# Reading a Helical Interface: A Minibinder on a PTS EIIA Component

## The target and its site

The target is the ascorbate-specific PTS system EIIA component from Eubacteriales, and the chain shown may be one domain of it. EIIA components pass along a phosphoryl group during bacterial sugar uptake. The binder is a 90-residue helical minibinder. Every structure and every change in binding described here comes from computation, not from an experiment.

Target sequence: MITDFLNEKTIQLKVKAVDREDAIRKAAACLVEEKKIKQDYIEQMIEALHKFGPYIVVIPGIALAHAEAGSTVMEECMSMMTLKEPIAFGHESNDPVSVVIVIASNTKDKHLEVLMDMSKLLMKKEFIQLLNESEDVNEILNYFKIEEEKK

Starting binder sequence: MSVEERLEELIEELLELARNDGSPEEVKKVMRKAVKLSVEEKDFKFVYHRLYDAAEKESDPEIAKRIAFIIQVVSMYFINYLAEKEREKQ

Backbone model:
Amino acid sequence: MITDFLNEKTIQLKVKAVDREDAIRKAAACLVEEKKIKQDYIEQMIEALHKFGPYIVVIPGIALAHAEAGSTVMEECMSMMTLKEPIAFGHESNDPVSVVIVIASNTKDKHLEVLMDMSKLLMKKEFIQLLNESEDVNEILNYFKIEEEKK
Amino acid sequence: MSVEERLEELIEELLELARNDGSPEEVKKVMRKAVKLSVEEKDFKFVYHRLYDAAEKESDPEIAKRIAFIIQVVSMYFINYLAEKEREKQ
Repeated sequence: MITDFLNEKTIQLKVKAVDREDAIRKAAACLVEEKKIKQDYIEQMIEALHKFGPYIVVIPGIALAHAEAGSTVMEECMSMMTLKEPIAFGHESNDPVSVVIVIASNTKDKHLEVLMDMSKLLMKKEFIQLLNESEDVNEILNYFKIEEEKK
Repeated sequence: MSVEERLEELIEELLELARNDGSPEEVKKVMRKAVKLSVEEKDFKFVYHRLYDAAEKESDPEIAKRIAFIIQVVSMYFINYLAEKEREKQ
């Protein structure tokens, strides 16, 4: 469940970042601090971004950052960060980005499951509006609780 | 030819590009074809699992890394495709 991964330590709201690399590093830093991922996982995310461009900007305004499942991930985890000012990631149609979500998994099947679950939420207009407007972590956590109860 | 047979041809093309260090632009073109043909979730899961199986069997660590990047990017192309299709309905 997404609520198993997100809490006050892994959700950051209205953060200032200077560019897309800084945004990814800041979004993932809490996971390194909690020893859930190694720093190498962050570098892997940035390496793929440089090689393939901003493929992680999957819908207008939202980047879904991830890297290879493997030994740089100590346990399944997620972080979510909203930006005080939107940042250009270089995506032709989905820029600028105002939300960066980091997903890390150490198994391939769980990784796909979490990506698909998150993608379904990102298609909901009210969730996108909540992410763009909220300044209260508890609003976001309560939204996830309500959505999980509907299942 | 079945959808799965067509997807297997595209998957083999992606794997050949990984083996030969094909350009990102060539890789992206094949990824887009595979995503467009994968109109259902089960079709994409077929692509995903086949690519992961290939990465696990691969003994060359550089080729395995290239396959892993392909899996990462094609997964996001599929999510983007689903989101665009959803927006077209609105």

The site on the target mixes oily and charged surface. F52, Y55, V58, I59 and P60 offer hydrophobic or aromatic contact, as do L112, L115, M116 and M123 on helices. Around them lie acidic E47, E68 and D109 and basic K51, K108, K120 and K125. The binder meets this surface mostly with its helices 2, 3 and 4.

## Helix 4 beside Y55 and E68

The first mutant is Q72M/Y77N, both on binder helix 4. It ranks far worse than the parent sequence. In the parent, Q72 packs on the target's H66, A67 and E68 and hydrogen-bonds to the backbone of E68, while Y77 packs on Y55. The mutant settles in a different pose, where M72 meets V58, L64 and S119 and N77 has no lasting contact. Asparagine probably cannot replace the aromatic contact with Y55.

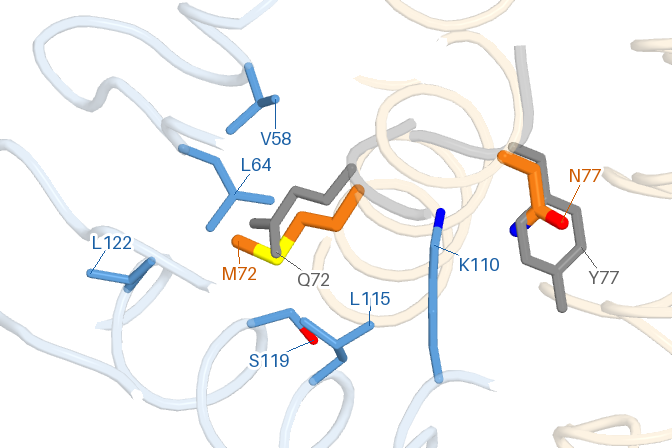
Q72M and Y77N near target residues V58, L64, L115 and S119, with the old side chains gray, the new ones orange and the target's residues blue. Only one of the repeated predictions is pictured each time, with dashes for its possible hydrogen bonds; only those that persist from model to model count as bonds in the text.

The next mutant is E56V/Q72H/L82A, and it is predicted to weaken binding greatly. In the unchanged parent, E56 on helix 3 forms a salt bridge with the target's K108, Q72 holds E68 as before, and L82 packs on M116. The model finds no reliable placement for the mutant, so there are no new contacts to compare. One likely cost is E56's charge, since valine cannot pair with a lysine.

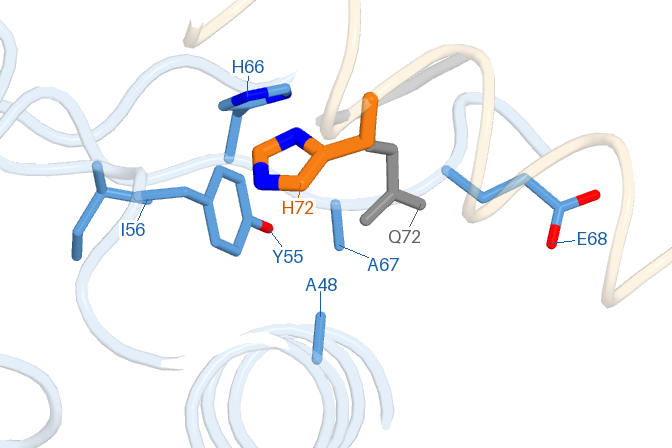
Q72H, laid onto the earlier design's pose, near target residues Y55, H66, A67 and E68.

## K108, D109 and the I59–M123 patch

H49D/R87F changes helix 3 and the far end of helix 4. It ranks better, and both mutations enter the parent sequence. H49 hydrogen-bonds to the target's D109; D49 instead forms a salt bridge with K108, though it sits close to the like-charged D109. R87 packs on P60, whereas F87 packs on I59 and M123. Elsewhere, E41 gains a salt bridge with K120 and E56 loses its own with K108. Phenylalanine plausibly suits the oily patch better than arginine, but the two mutations are not tested apart.

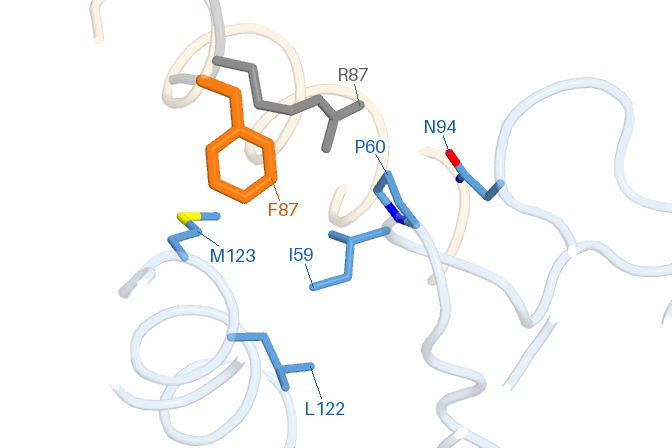
R87F near target residues I59, P60, L122 and M123.

V73A/F87Y follows, and it is computed to be strongly unfavorable. V73 packs on the target's F52 and Y55, while the smaller A73 keeps only F52. F87 loses I59 and M123 when it becomes tyrosine, and E41 loses its salt bridge with K120. The added hydroxyl may suit this oily patch poorly, though V73A could share the blame. The parent keeps V73 and F87.

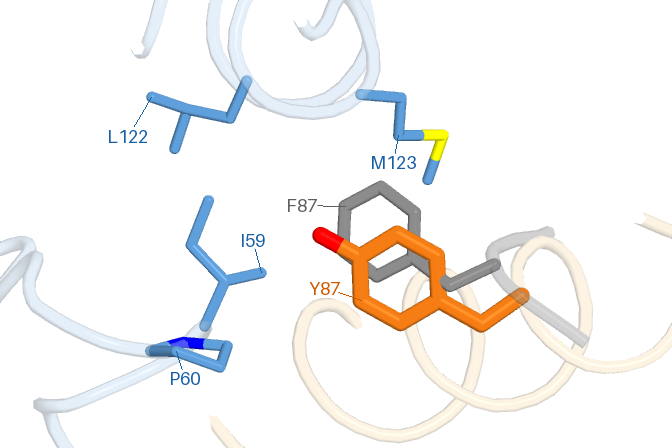
F87Y near target residues I59, P60, L122 and M123.

F44H/N80V pairs a helix 3 mutation with one on helix 4. It ranks far worse. F44 packs on the target's L112 and M116, but H44 only grazes M116. N80 hydrogen-bonds to the backbone of V58 and packs on it; V80 keeps the packing alone. Valine's side chain cannot hydrogen-bond, which probably contributes. The parent stays unchanged.

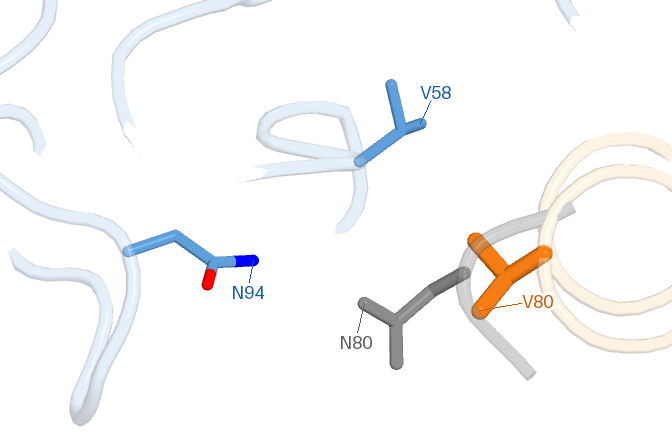
N80V near target residues V58 and N94.

## Y55, V58 and the neighboring loop

D21S/Y77D touches a binder loop and helix 4, and it is predicted to weaken binding. D21 merely brushes the target's K51, and S21 has no lasting contact. Y77 again gives up its packing on Y55, this time to an aspartate. A small charged side chain is likely a poor substitute for an aromatic ring there. E41 also loses M116 and K120, and neither mutation is adopted.

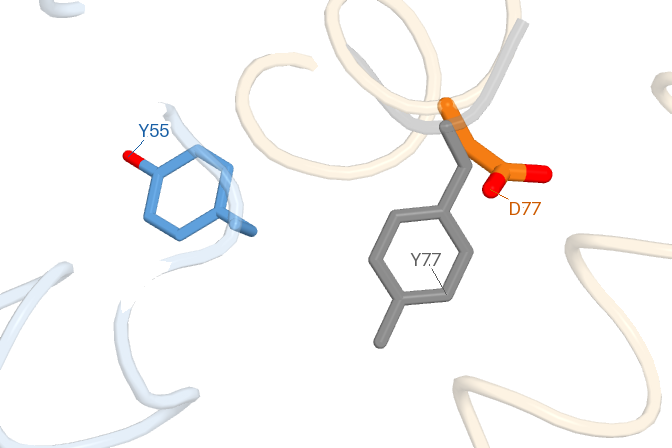
Y77D near target residue Y55.

With Y52F/M76I, the outcome is again worse than the parent. Y52 on helix 3 hydrogen-bonds to the backbone of the target's A69 and packs on K108. F52 of the binder keeps K108 and adds E68, but without a hydroxyl it cannot make that hydrogen bond, a likely cost. I76 keeps M76's packing on Y55, V58, L64 and H66 but loses L115. N80's hydrogen bond to V58 disappears too. The parent retains Y52 and M76.

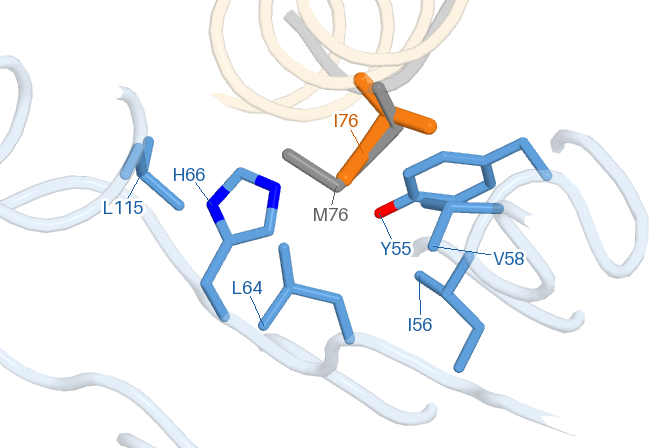
M76I near target residues Y55, V58, L64, H66 and L115.

## Helix 3 against K108 and L112

D49L/L82Y/E86N is computed to be strongly unfavorable. D49's salt bridge with the target's K108 is replaced by L49's plain packing on the same lysine. L82 only brushes M116 and M123, and Y82 has no lasting contact; E86 packs on M123, and N86 does not. Losing the negative charge opposite K108 is a probable factor, but three mutations arrive together. None is kept.

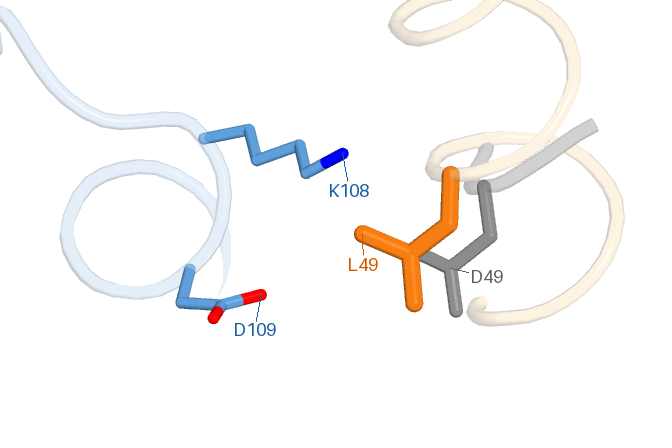
D49L near target residues K108 and D109.

F44V/Y52W/A68G ranks worse. V44 loses F44's packing on the target's L112 and M116, perhaps because valine is too small to reach them. W52 packs on T107 and K108 but drops the hydrogen bond to the backbone of A69. G68 only skims E68, which A68 packs on. K45 gains a salt bridge with D109, yet the parent still ranks higher.

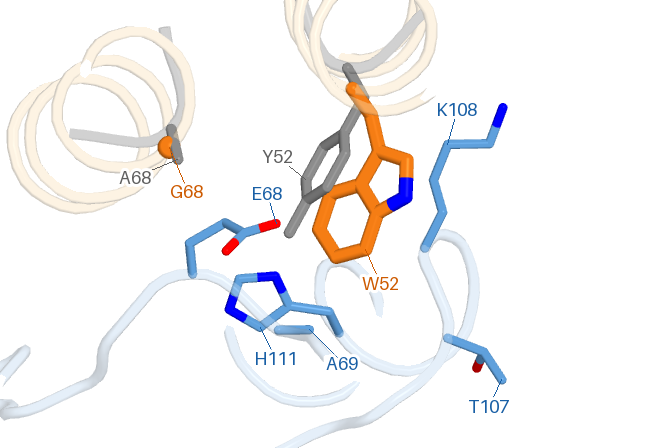
Y52W and A68G near target residues E68, A69, T107 and K108.

K45Y/Y77W is predicted to weaken binding greatly. Y45 still packs on the target's L112, as K45 does. W77, however, only brushes Y55, where Y77 packs; its larger ring system may not fit the same space. E41's contacts with M116 and K120 are lost as well. The pair is not carried forward.

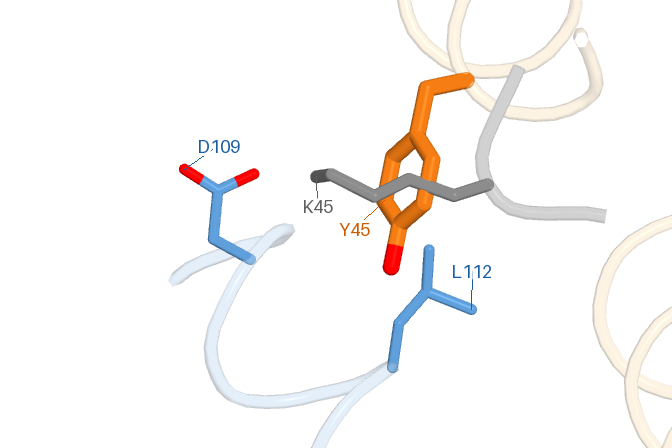
K45Y near target residues D109 and L112.

## The E47 and E68 side of helix 4

Q72M/A83D ranks far worse. In the current parent, Q72's side chain hydrogen-bonds to the target's Y55 and to the backbone of E68, its own backbone hydrogen-bonds to H66, and A83 packs on M123. No trustworthy pose emerges for the mutant, so its contacts cannot be read. An aspartate facing oily M123 is one plausible problem. Q72 and A83 remain.

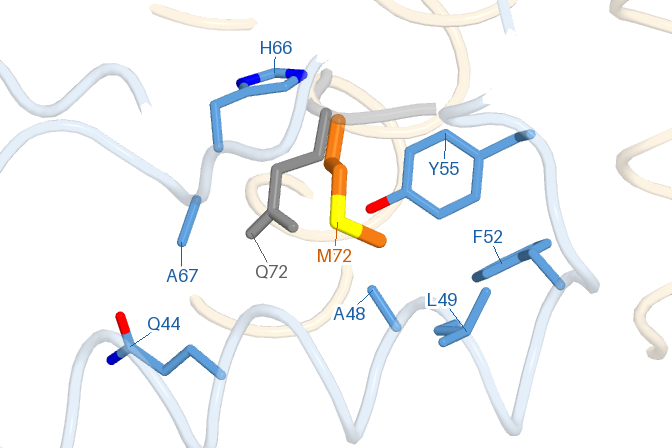
Q72M, laid onto the earlier design's pose, near target residues Q44, Y55, H66 and A67.

A68L/F69Y ranks about level with the parent. L68 packs on the target's E68, just as A68 does. F69 packs on E47, A48 and F52; Y69 gives up F52 but gains a hydrogen bond to E47. That polar gain may offset the lost packing. With no clear advantage, the parent is retained.

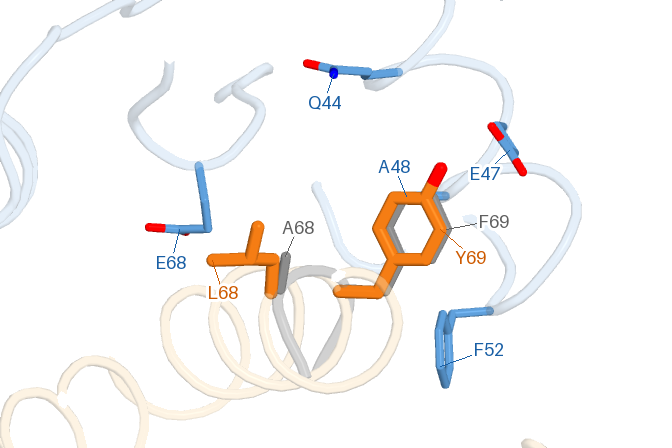
F69Y and A68L near target residues E47, A48, F52 and E68.

Y52V/A68G also leaves predicted binding essentially unchanged. V52 keeps the packing on the target's K108 but loses the hydrogen bond to A69's backbone, and G68 merely skims E68. Q72 gains packing on E68 and F78 on M116, which may compensate. The parent sequence stands.

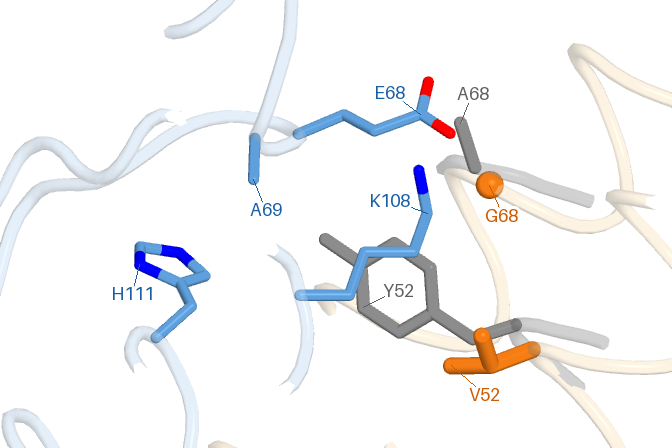
Y52V and A68G near target residues E68, A69 and K108.

## The middle of helix 4 and its surroundings

G22A/M76G/N80S is computed to be favorable, so all three mutations join the parent. Residue 22, in a loop, has no lasting contact either way. M76 packs on the target's Y55, V58, L64, H66 and L115, while G76 only grazes Y55, V58 and H66. S80 keeps N80's packing on V58 and hydrogen bond to its backbone. D21 gains a salt bridge with K51, but E41 loses K120. The contacts do not explain the improvement, and no single mutation can claim it.

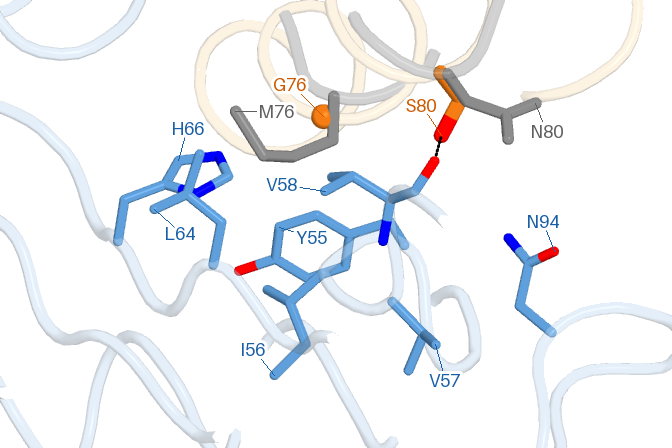
M76G and N80S near target residues Y55, V58, L64 and H66.

K45R/F78Y is predicted to make little difference. Like K45, R45 forms a salt bridge with the target's D109, packs on L112 and sits near like-charged K108. Y78 keeps F78's packing on M116. Conserving the positive charge at 45 fits the level result. The parent keeps K45 and F78.

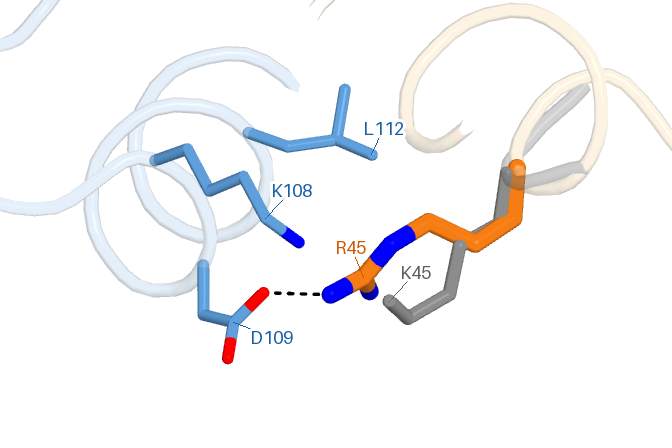
K45R near target residues K108, D109 and L112.

Q72P/S75T ranks better, and both mutations are carried forward. P72 loses the side-chain hydrogen bond to the target's Y55 but packs on Y55, H66 and A67, and its backbone still hydrogen-bonds to H66. T75, like S75, makes only slight contact. E41 regains M116 and its salt bridge with K120, which may help, although the previous gain came without them.

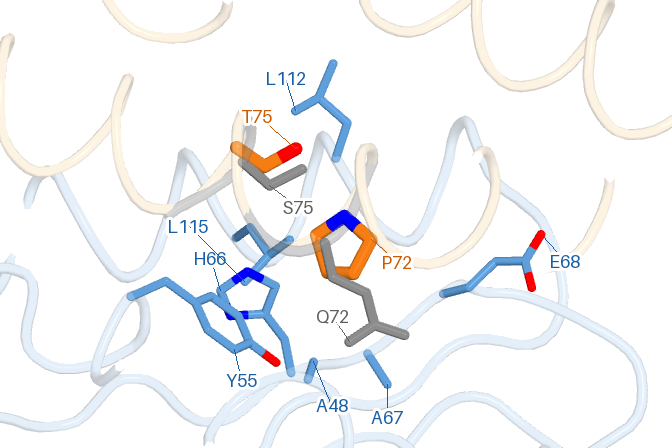
Q72P and S75T near target residues Y55, H66, A67, L112 and L115.

P72R/S80N comes out about even with its parent. R72 adds a salt bridge with the target's E68 and a hydrogen bond to the backbone of Q44, and N80 keeps S80's contacts with V58. Meanwhile E41 loses M116 and K120, so gains and losses may cancel. P72 and S80 stay.

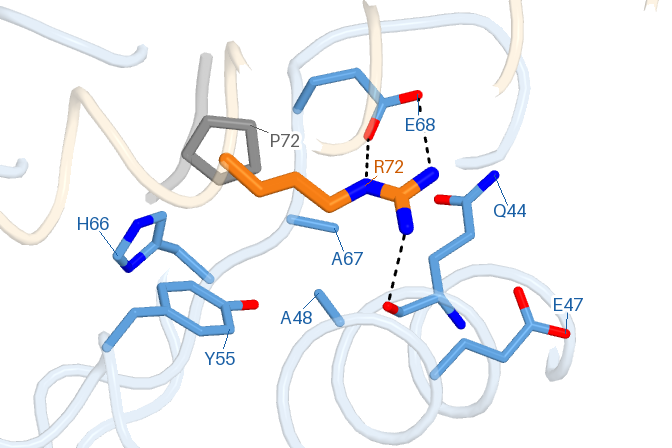
P72R near target residues Q44, Y55, H66, A67 and E68.

The overall best design therefore carries G22A, H49D, Q72P, S75T, M76G, N80S and R87F, and it ranks far better than the start.

Final binder sequence: MSVEERLEELIEELLELARNDASPEEVKKVMRKAVKLSVEEKDFKFVYDRLYDAAEKESDPEIAKRIAFIIPVVTGYFISYLAEKEFEKQ

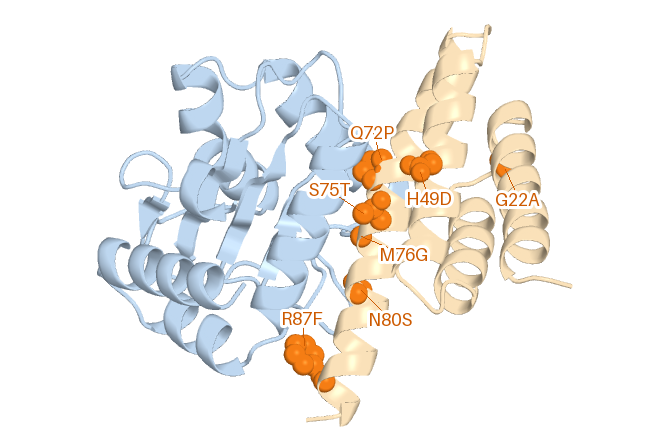
The whole final complex, with the target pale blue, the binder pale orange and the side chains that differ from the start shown as orange spheres.

## What this target wants from a binder

The predictions favor an aromatic anchor at each end of helix 4. Y77 meets the target's Y55, and every mutant replacing it, with N, D or W, ranks worse. F87 meets I59 and M123; arginine and tyrosine there both belong to lower-ranked sequences. On helix 3, F44 suits L112, and histidine and valine both appear in weaker predictions.

Charge matters around K108 and D109. An acid at 49 can pair with K108, and a basic residue at 45 can pair with D109. At 80, a small polar side chain that hydrogen-bonds to V58's backbone is favored: N and S both do this, while V does not.

Other positions are looser. Position 52 tolerates valine in one pairing, and 68 and 69 accept modest changes. At 72, proline appears in a favored mutant and arginine in a level one, but methionine and histidine only in poor ones. Glycine at 76 remains unexplained.

The predictions advise against losing the ring at 77, adding polarity at 87 or removing the acid at 49. Since mutations nearly always came together, these are leads to test singly, not settled rules.